# A nanobody at the helix and loop surface of a serine aminopeptidase

An arginine in a loop just past the end of a helix marked this site, and all three binding loops (CDRs) of the starting nanobody touched it. It belonged to the target, a serine aminopeptidase S33 domain-containing protein from Micrococcaceae.

Target sequence: MQSIEILKPHPQGVLAKSQTQWGVVLLHGFTAGPGSVLPWGQALATAGATVYILTLPGHGTTVSDLAQTSAGQWRRHVQQTVDYVLAQGHDRVAVAGLSLGGALALDAAAHRAVDATLLVNPALSFKPVDQLGVALSPFFQRIIPTVGPLAGDIKKAGVVEEAYDRTPVSAVAELAKLFRTVRRRLADISSPVTLYWSTQDHIVPPTTAKLLRRRMEPNLLRIVHMDNSYHVATLDNDAPLIYQDSVNTLLSLSGGDHGGTA

Starting nanobody: EVQLVESGGGVVQPGGSLRLSCAASGFTFSRYYMSWVRQAPGKGPEWVSSIHFDPKFTYYADSVKGRFTISRDNSKNTLYLQMNSLRPEDTALYYCAREGYPEHGYFDKSSQGTLVTVSS

Computed backbone of the complex, before any changes:
Amino acid sequence: MQSIEILKPHPQGVLAKSQTQWGVVLLHGFTAGPGSVLPWGQALATAGATVYILTLPGHGTTVSDLAQTSAGQWRRHVQQTVDYVLAQGHDRVAVAGLSLGGALALDAAAHRAVDATLLVNPALSFKPVDQLGVALSPFFQRIIPTVGPLAGDIKKAGVVEEAYDRTPVSAVAELAKLFRTVRRRLADISSPVTLYWSTQDHIVPPTTAKLLRRRMEPNLLRIVHMDNSYHVATLDNDAPLIYQDSVNTLLSLSGGDHGGTA
Amino acid sequence: EVQLVESGGGVVQPGGSLRLSCAASGFTFSRYYMSWVRQAPGKGPEWVSSIHFDPKFTYYADSVKGRFTISRDNSKNTLYLQMNSLRPEDTALYYCAREGYPEHGYFDKSSQGTLVTVSS
């Protein structure tokens, strides 16, 4: 059963006044929950978008549930959510995501013609240290059941991300499957992508932006650097930049020659 | 409700040609990958061809490359398959399908099918 929270559009928002009714699918990061992206969703809804926040399978419950969850389940639930939103009569549809949610947003954009994709520090690979520590030895085929948290990388003082305090190793293996799948299909994306990238991200390697540039049509990708935030930038110092720029991006794509149902 | 209705099947001699059509309704056709799938007598389903929402990007099974051409007209909500140089082994029930994406070979809606028979 999918868990979707719907934020209703504010009728006085700039997007509502543009006469283009946006639907936005909004996806949170690994081991976290919808709370990591809720303020971003609220900003988009205040601007006049209908926002659909999906709680990913295995999240918002227990570490054990996540340990038993597959990449296929993440992809299926996102597909179901996107197809549901595409059937709601919106003029334009965007997919948006943080970290793992960014990878899943890219996956959706490669398989469905969406009108915009908005990414905050999307995860498409592991840092070399993490990859080497797990992948270098055949003797690590024995499962180390959990490791320390991969969430909570926030520069702004006093801000805490609600996330599991442990990370199942089995779920990290599922991330690897997802990353490989998404990387192979980046050229299938035919709609604008905006990447919000933290220059001081301690979780996602800096090569992610380079990969997107190599695999995507160059005129579809716009990168916005964030110099005052860590990985969970939707809750960090540059959050207002993300909110304002993402609203302006959707506004700039309202009406005109871009695709969508009329 | 989502509907896919195909037409254009029939009996044709080896080396002949047929054009299949698939009319779509009940969903935003232009936003979805579309595919042709066939099922020969006594065999399981075989993917034939797929087309991206941008019609310039097309994909073919090795068994049909160079002989079949997939196309779409997003303004008419219609998918096409032009089948040339037909062979007896192309005999099958052909149906169009809307792709799901979480797993290879996955389709979430399909038509009932139109029979293509290639025989002398």
């Amino acid at each position: 059963m999918q868990s979707i929270e719907i934020l209703k559009p504010h009728p006085q928002g700039v997007l509502a006044k543009s006469q283009t009714q946006w639907g936005v699918v909004l996806l949170h990061g690994f081991t976290a929950g919808p709370g990591s992206v809720l303020p971003w969703g609220q900003a988009l809804a205040t601007a006049g978008a209908t926002v659909y926040i999906l709680t990913l399978p295995g999240h918002g419950t227990t570490v054990s549930d996540l340990a038993q969850t597959s990449a296929g389940q993440w992809r299926r639930h996102v597909q179901q959510t996107v197809d549901y939103v595409l059937a709601q009569g919106h003029d334009r549809v965007a997919v948006a995501g943080l970290s793992l949610g960014g990878a899943l947003a890219l996956d959706a954009a490669a398989h469905r013609a969406v009108d915009a994709t908005l990414l905050v520090n999307p995860a498409l690979s592991f840092k070399p240290v993490d990859q080497l520590g797990v992948a270098l030895s055949p003797f690590f085929q024995r499962i180390i059941p959990t490791v320390g948290p991969l969430a909570g990388d926030i520069k702004k003082a006093g801000v805490v991300e609600e996330a599991y305090d442990r990370t199942p190793v089995s779920a990290v293996a599922e991330l690897a499957k997802l990353f490989r799948t998404v990387r192979r299909r980046l050229a299938d994306i035919s709609s604008p992508v905006t990447l919000y990238w933290s220059t001081q991200d301690h979780i996602v390697p800096p090569t992610t932006a380079k990969l997107l540039r190599r695999r995507m049509e160059p005129n579809l990708l716009r990168i916005v650097h964030m110099d005052n935030s860590y990985h969970v930038a939707t809750l960090d110092n540059d959050a207002p930049l993300i909110y304002q720029d993402s609203v302006n991006t959707l506004l700039s794509l309202s009406g005109g020659d871009h695709g969508g149902t009329a | 409700e989502v509907q896919l209705v195909e037409s254009g099947g029939g009996v044709v001699q080896p080396g002949g040609s047929l054009r299949l059509s698939c009319a779509a309704s009940g969903f935003t056709f232009s936003r979805y990958y579309m595919s042709w799938v066939r099922q020969a007598p006594g065999k399981g389903p075989e993917w034939v061809s797929s087309i991206h929402f941008d019609p310039k990007f097309t994909y073919y099974a090795d068994s049909v490359k160079g002989r079949f051409t997939i196309s779409r007209d997003n303004s008419k909500n219609t998918l096409y398959l032009q089948m040339n140089s037909l062979r007896p082994e192309d005999t099958a029930l052909y149906y169009c399908a809307r792709e799901g994406y979480p797993e290879h070979g996955y389709f979430d809606k399909s038509s009932q099918g139109t029979l293509v028979t290639v025989s002398s």

Every structure and change in binding described here was computed, and none was measured. Numbering is sequential along each chain and follows no antibody scheme. Each round altered the template, the best design up to that point.

## The starting contacts of the three loops

Round 1 changed the binder's aspartate 108 to alanine, giving a poorer predicted binder. This CDR3 aspartate lay near the target's Asp83, so removing it might have eased repulsion. The variant could not be placed reliably, however, and the starting contacts did not explain the loss.

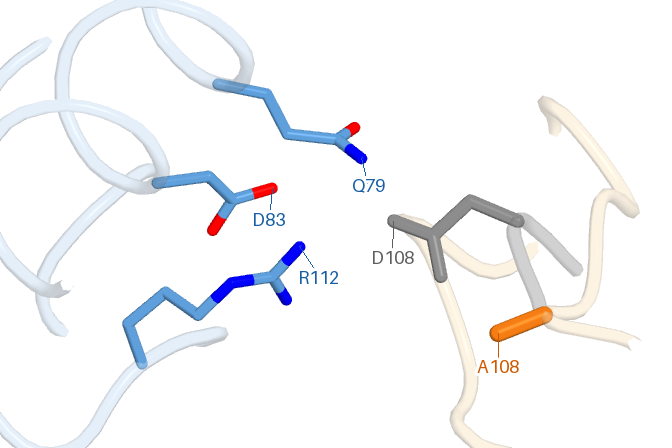
Aspartate 108 to alanine, with the old side chain gray, the new one orange, and target residues Gln79, Asp83 and Arg112 blue. Only one of the repeated predictions is pictured each time, with dashes for its possible hydrogen bonds; some don't hold up in repeat predictions, and the text doesn't count them.

Round 2 paired tyrosine 33 to tryptophan with phenylalanine 53 to glutamate, and was expected to hurt badly. Both original rings rested against the target's His111, and Phe53 also met Arg112 and Ala113. No dependable binding position emerged. Extra bulk at 33 or a partly buried charge at 53 could have been responsible.

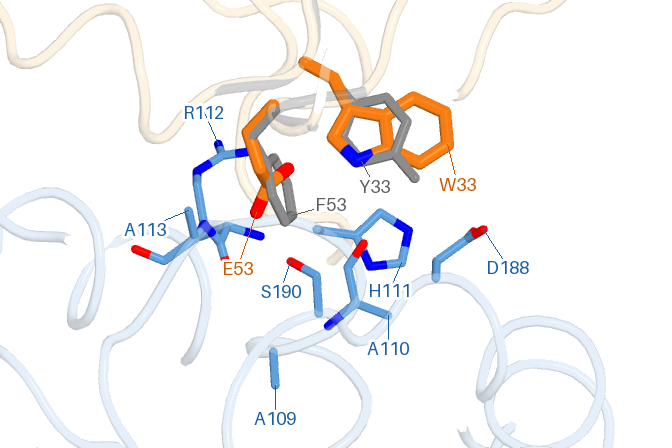
Tyrosine 33 to tryptophan and phenylalanine 53 to glutamate, overlaid on the template's pose near target His111, Arg112 and Ala113.

In round 3, histidine 52 to tyrosine was predicted to be very harmful. In CDR2, His52 had leaned on the target's Asp188 and hydrogen-bonded to its backbone. With tyrosine the complex became uncertain, perhaps because the longer side chain could not make that bond in the same space.

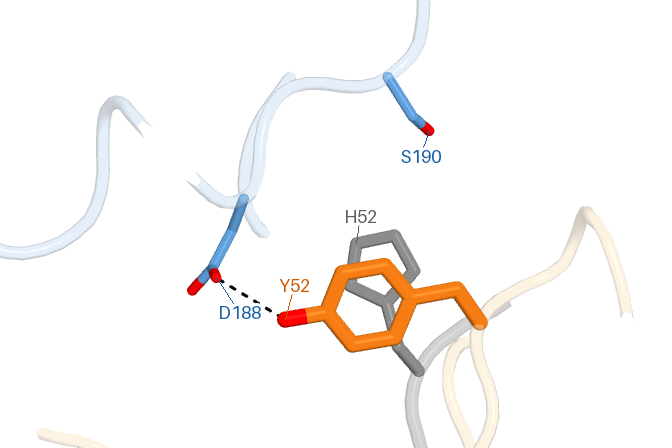
Histidine 52 to tyrosine beside target Asp188 and Ser190.

Round 4 combined arginine 31 to glutamine with glutamate 99 to aspartate, producing a much poorer predicted binder. In CDR1, Arg31 had formed a salt bridge with the target's Asp115, lain against Leu86 and Ala113, and hydrogen-bonded to the Ala113 backbone. The binder's Glu99 had bonded through its backbone to the target's Arg112. The variant had no convincing fit. Losing the salt bridge was a plausible cause, though neither substitution was tested alone.

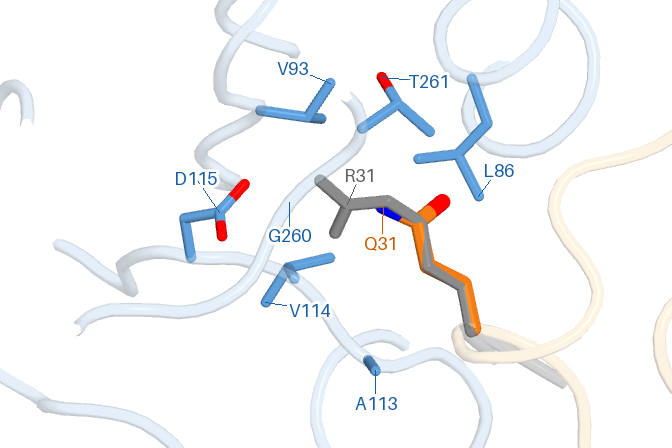
Arginine 31 to glutamine, overlaid on the template's pose near target Leu86, Ala113 and Asp115.

## CDR3 and the other loops along the helices

Round 5, proline 102 to alanine, was expected to help, and this variant became the template. Proline had touched the target's Arg75. Alanine instead met Arg76, and the backbones of binder residues 101 and 102 both gained hydrogen bonds to the target's Gln79. Replacing proline frees a backbone NH and loosens the chain, which may have let the loop settle against the helix.

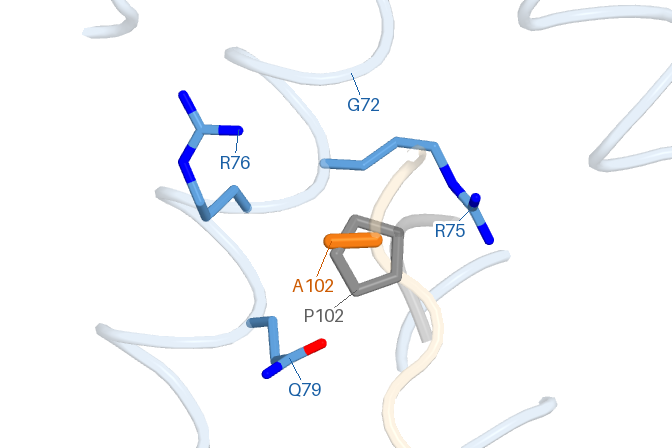
Proline 102 to alanine beside target Arg75, Arg76 and Gln79.

Tyrosine 101 to glutamate, in round 6, was predicted to be severely harmful. Tyr101 had nestled among the target's Gln79, Asp107, His111 and Arg112, with its backbone bonded to Arg75 and Gln79. The variant's placement was unreliable. Glutamate probably filled this pocket poorly while bringing a like charge toward Asp107.

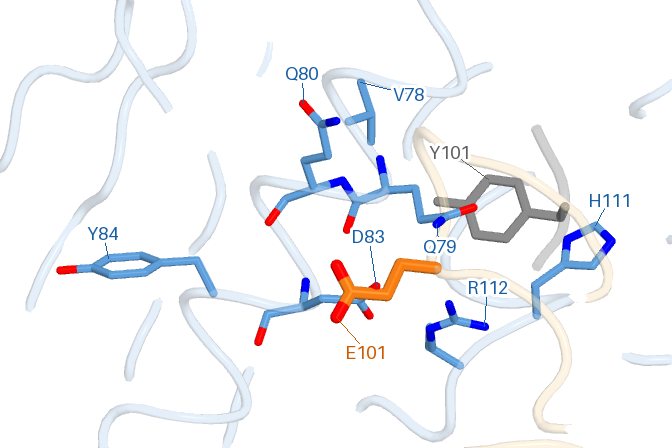
Tyrosine 101 to glutamate, overlaid on the template's pose near target Gln79, His111 and Arg112.

Round 7 changed threonine 28 to serine and histidine 52 to phenylalanine, giving a far poorer predicted binder. The original residues had hydrogen-bonded to the target's backbone at Leu86 and Asp188, respectively. Serine keeps a hydroxyl, whereas phenylalanine has no polar group, so position 52 was the likelier cause, although no trustworthy complex was available to check.

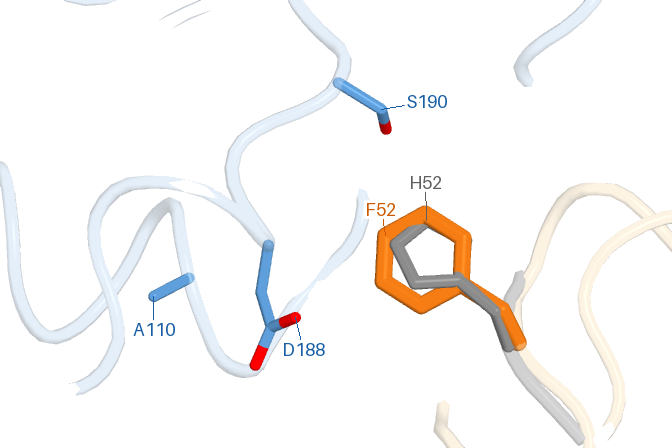
Histidine 52 to phenylalanine, overlaid on the template's pose near target Ala110, Asp188 and Ser190.

Round 8, histidine 52 to asparagine with tyrosine 101 to tryptophan, was expected to hurt. Asn52 lost the backbone bond and only grazed the target's Asp188 and Ser190. Trp101 kept its backbone bonds, added contacts including the target's Val78, Val82 and Ala108, and hydrogen-bonded to Asp107. The loss at 52 may have outweighed this fuller packing, but tryptophan's own effect remained unknown.

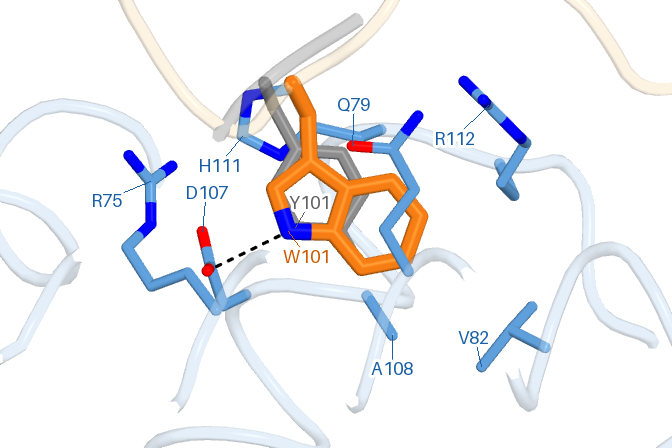
Tyrosine 101 to tryptophan among target Val82, Asp107, Ala108 and His111.

Round 9 joined glycine 100 to alanine with tyrosine 101 to arginine, a pair predicted to be very harmful. Gly100 had only brushed the target's Gln79 and Arg112, and the new contacts could not be established. Arginine may have suited the ring's pocket poorly, especially beside Arg112, or alanine may have restricted the loop.

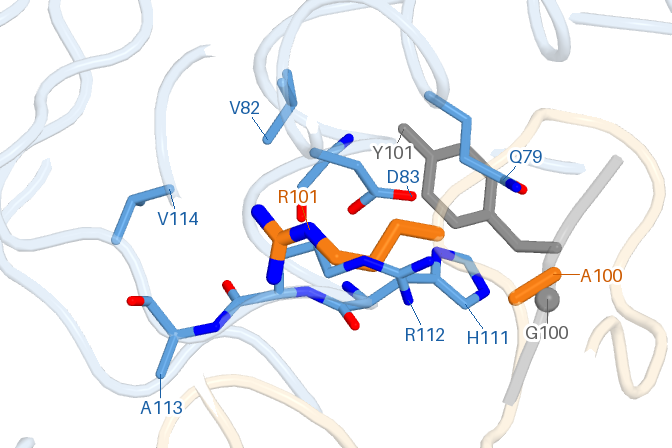
Glycine 100 to alanine and tyrosine 101 to arginine, overlaid on the template's pose near target Gln79, His111 and Arg112.

In round 10, tyrosine 101 to serine and glutamate 103 to tyrosine made a much poorer predicted binder. Glu103 had touched the target's Gly72, and the variant lacked a well-defined position. Serine was probably too small to replace the ring's packing, and a tyrosine two residues along did not rescue the design.

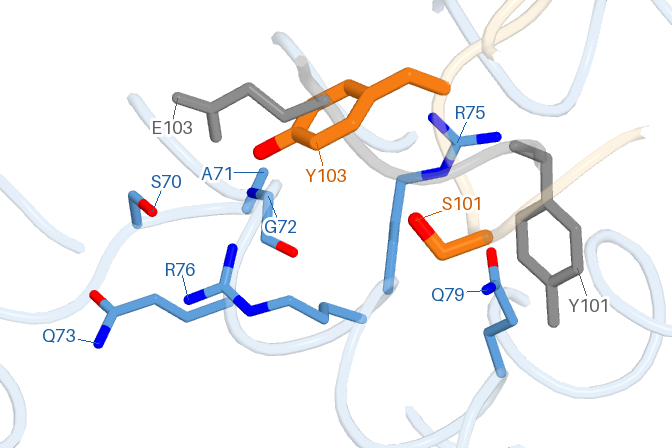
Tyrosine 101 to serine and glutamate 103 to tyrosine, overlaid on the template's pose near target Gly72, Arg75 and Gln79.

## CDR1 and CDR2 around the target's Ala113 and Asp188

Round 11 changed tyrosine 33 to phenylalanine and phenylalanine 53 to tyrosine, which was predicted to be helpful, and both entered the template. Tyr33 had scarcely reached the target's Arg185, whereas Phe33 lay against His111 and Asp188. Tyr53 kept the old ring's packing and added hydrogen bonds to the target's backbone at Ala109, Asp188 and Ser190. Its well-satisfied hydroxyl was a likely contributor, but the gain belonged to the pair. It came even though the binder's Ala102 lost its contacts with the target's Arg76 and Gln79.

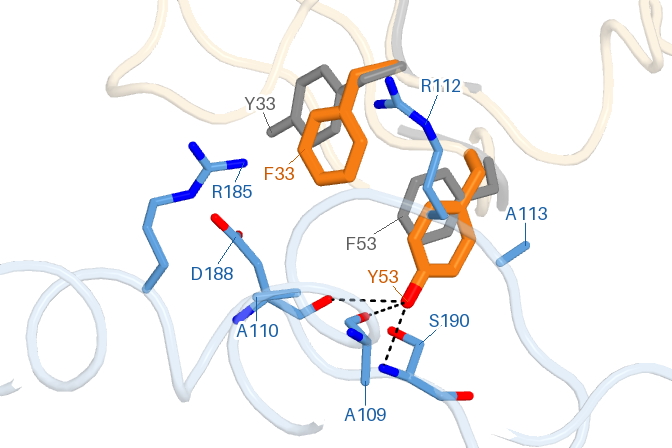
Tyrosine 33 to phenylalanine and phenylalanine 53 to tyrosine near target Ala109, Asp188 and Ser190.

Round 12, tyrosine 53 to alanine, was expected to hurt. The hydrogen bonds and ring packing vanished, leaving a faint contact with the target's Ala113. New contacts elsewhere, including a salt bridge from binder Glu99 to target Arg185, apparently could not compensate.

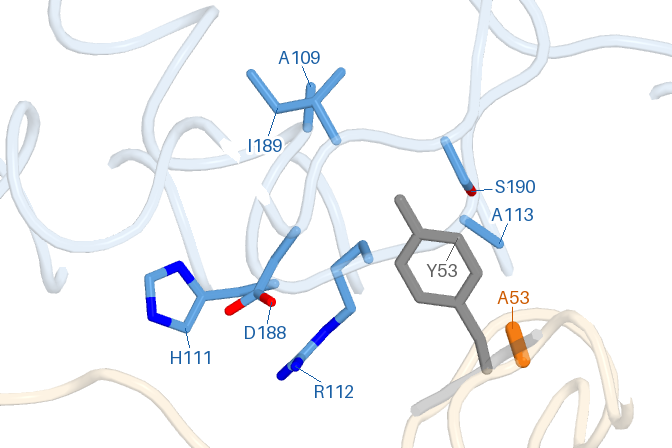
Tyrosine 53 to alanine near target Ala109, Ala113, Asp188 and Ser190.

Histidine 52 to valine with tyrosine 53 to asparagine gave a far poorer predicted binder in round 13. Both original side chains had bonded to the target's backbone, and without them no reliable complex emerged. Valine offers no side-chain hydrogen bond, and asparagine probably lacked tyrosine's reach.

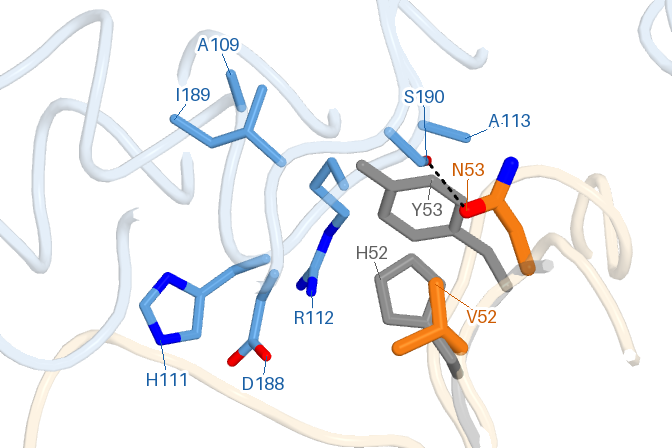
Histidine 52 to valine and tyrosine 53 to asparagine near target Ala109, Asp188 and Ser190.

Round 14 combined arginine 31 to histidine with histidine 52 to tyrosine and was predicted to be strongly harmful. The binder's position was again uncertain. A shorter, mostly neutral histidine was unlikely to preserve the salt bridge to the target's Asp115, but tyrosine at 52 had already caused a large loss alone.

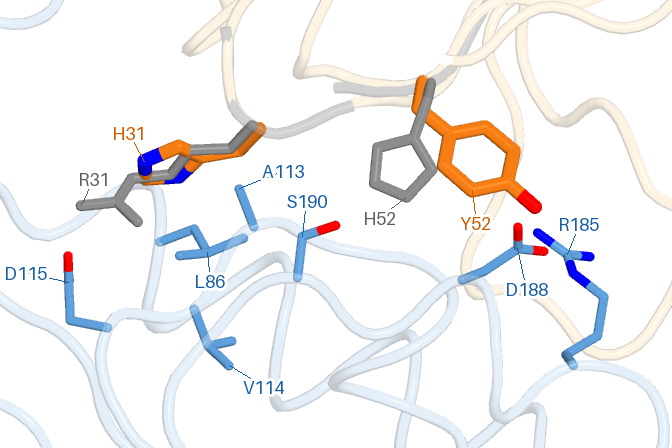
Arginine 31 to histidine and histidine 52 to tyrosine, overlaid on the template's pose near target Asp115 and Asp188.

In round 15, arginine 31 to methionine with histidine 52 to serine was expected to hurt greatly. No credible arrangement was found. Methionine could mimic arginine's hydrocarbon stem against the target's Leu86 but offered Asp115 no charge, while serine was probably too short to reach Asp188.

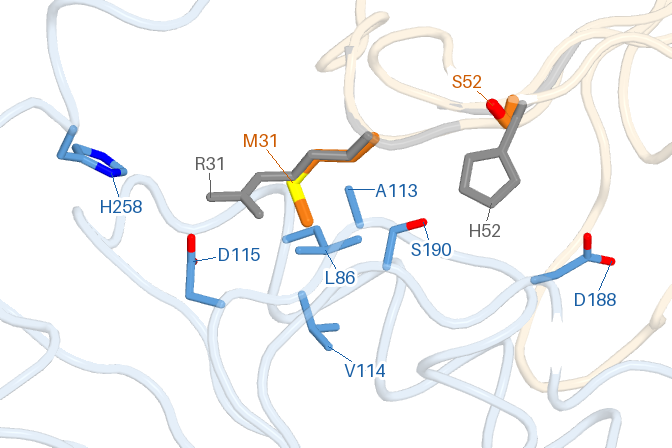
Arginine 31 to methionine and histidine 52 to serine, overlaid on the template's pose near target Leu86, Asp115 and Asp188.

## The surface around the target's His111

Round 16 changed serine 30 to lysine and tyrosine 101 to phenylalanine, yielding a better predicted binder that became the template. Like serine, Lys30 only skimmed the target's Ala113, though it also brushed Ala262. Phe101 retained tyrosine's backbone bonds and packing and added the target's Val78. The partly nonpolar pocket may have preferred a ring without a hydroxyl, although a contribution from lysine could not be excluded.

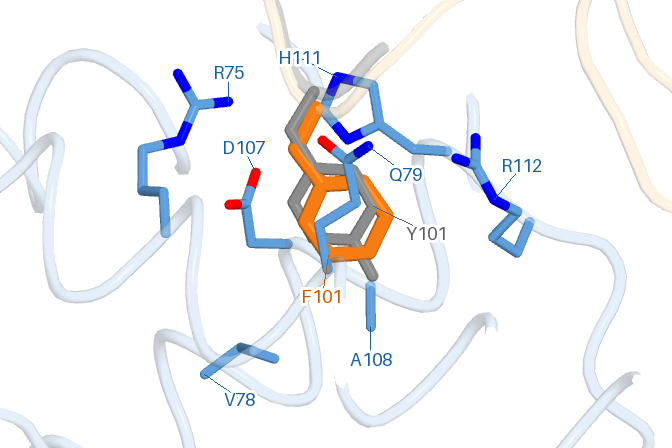
Tyrosine 101 to phenylalanine among target Val78, Asp107, Ala108 and His111.

Round 17, phenylalanine 33 to tyrosine with glycine 100 to leucine, was predicted to be very harmful. Tyr33 gained hydrogen bonds to the target's Ala110 backbone and Arg185 but left Asp188, and the Leu100 backbone bonded to the target's Arg112. Binder Glu103 gained a salt bridge to target Arg75, while binder Tyr59 and Phe101 lost their bonds to Asp188 and Arg75, respectively. Because earlier templates had carried Tyr33, leucine distorting the loop was the likelier explanation.

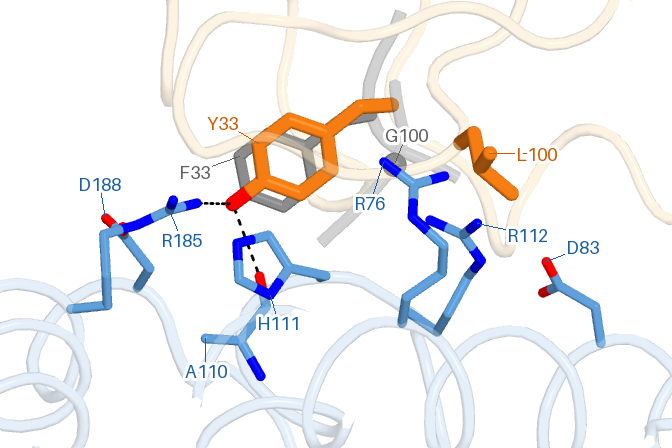
Phenylalanine 33 to tyrosine and glycine 100 to leucine near target Ala110, Arg112 and Arg185.

## The whole interface

The round 16 design was the best overall and a far better predicted binder than the start. It carried Lys30, Phe33, Tyr53, Phe101 and Ala102.

Final nanobody: EVQLVESGGGVVQPGGSLRLSCAASGFTFKRYFMSWVRQAPGKGPEWVSSIHYDPKFTYYADSVKGRFTISRDNSKNTLYLQMNSLRPEDTALYYCAREGFAEHGYFDKSSQGTLVTVSS

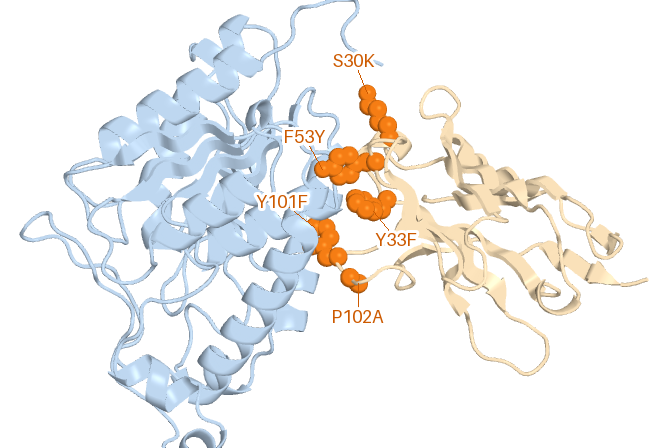
The final complex, with the target pale blue, the binder pale orange, and side chains that differ from the start as orange spheres.

The predictions favored aromatic binder residues around the target's His111 and Arg112: phenylalanine at 33 and 101, and at 53 a tyrosine able to bond to the target's backbone. They also favored keeping Arg31 opposite the target's Asp115 and His52 against Asp188. In CDR3, they preferred glycine at 100, alanine at 102 and aspartate at 108, which in the final model bonded to the target's Gln79 and Arg112 despite lying near Asp83.

They disfavored every design that replaced Arg31, His52 or Gly100, or put a small or charged residue at 53 or 101, although much of that evidence came from paired substitutions.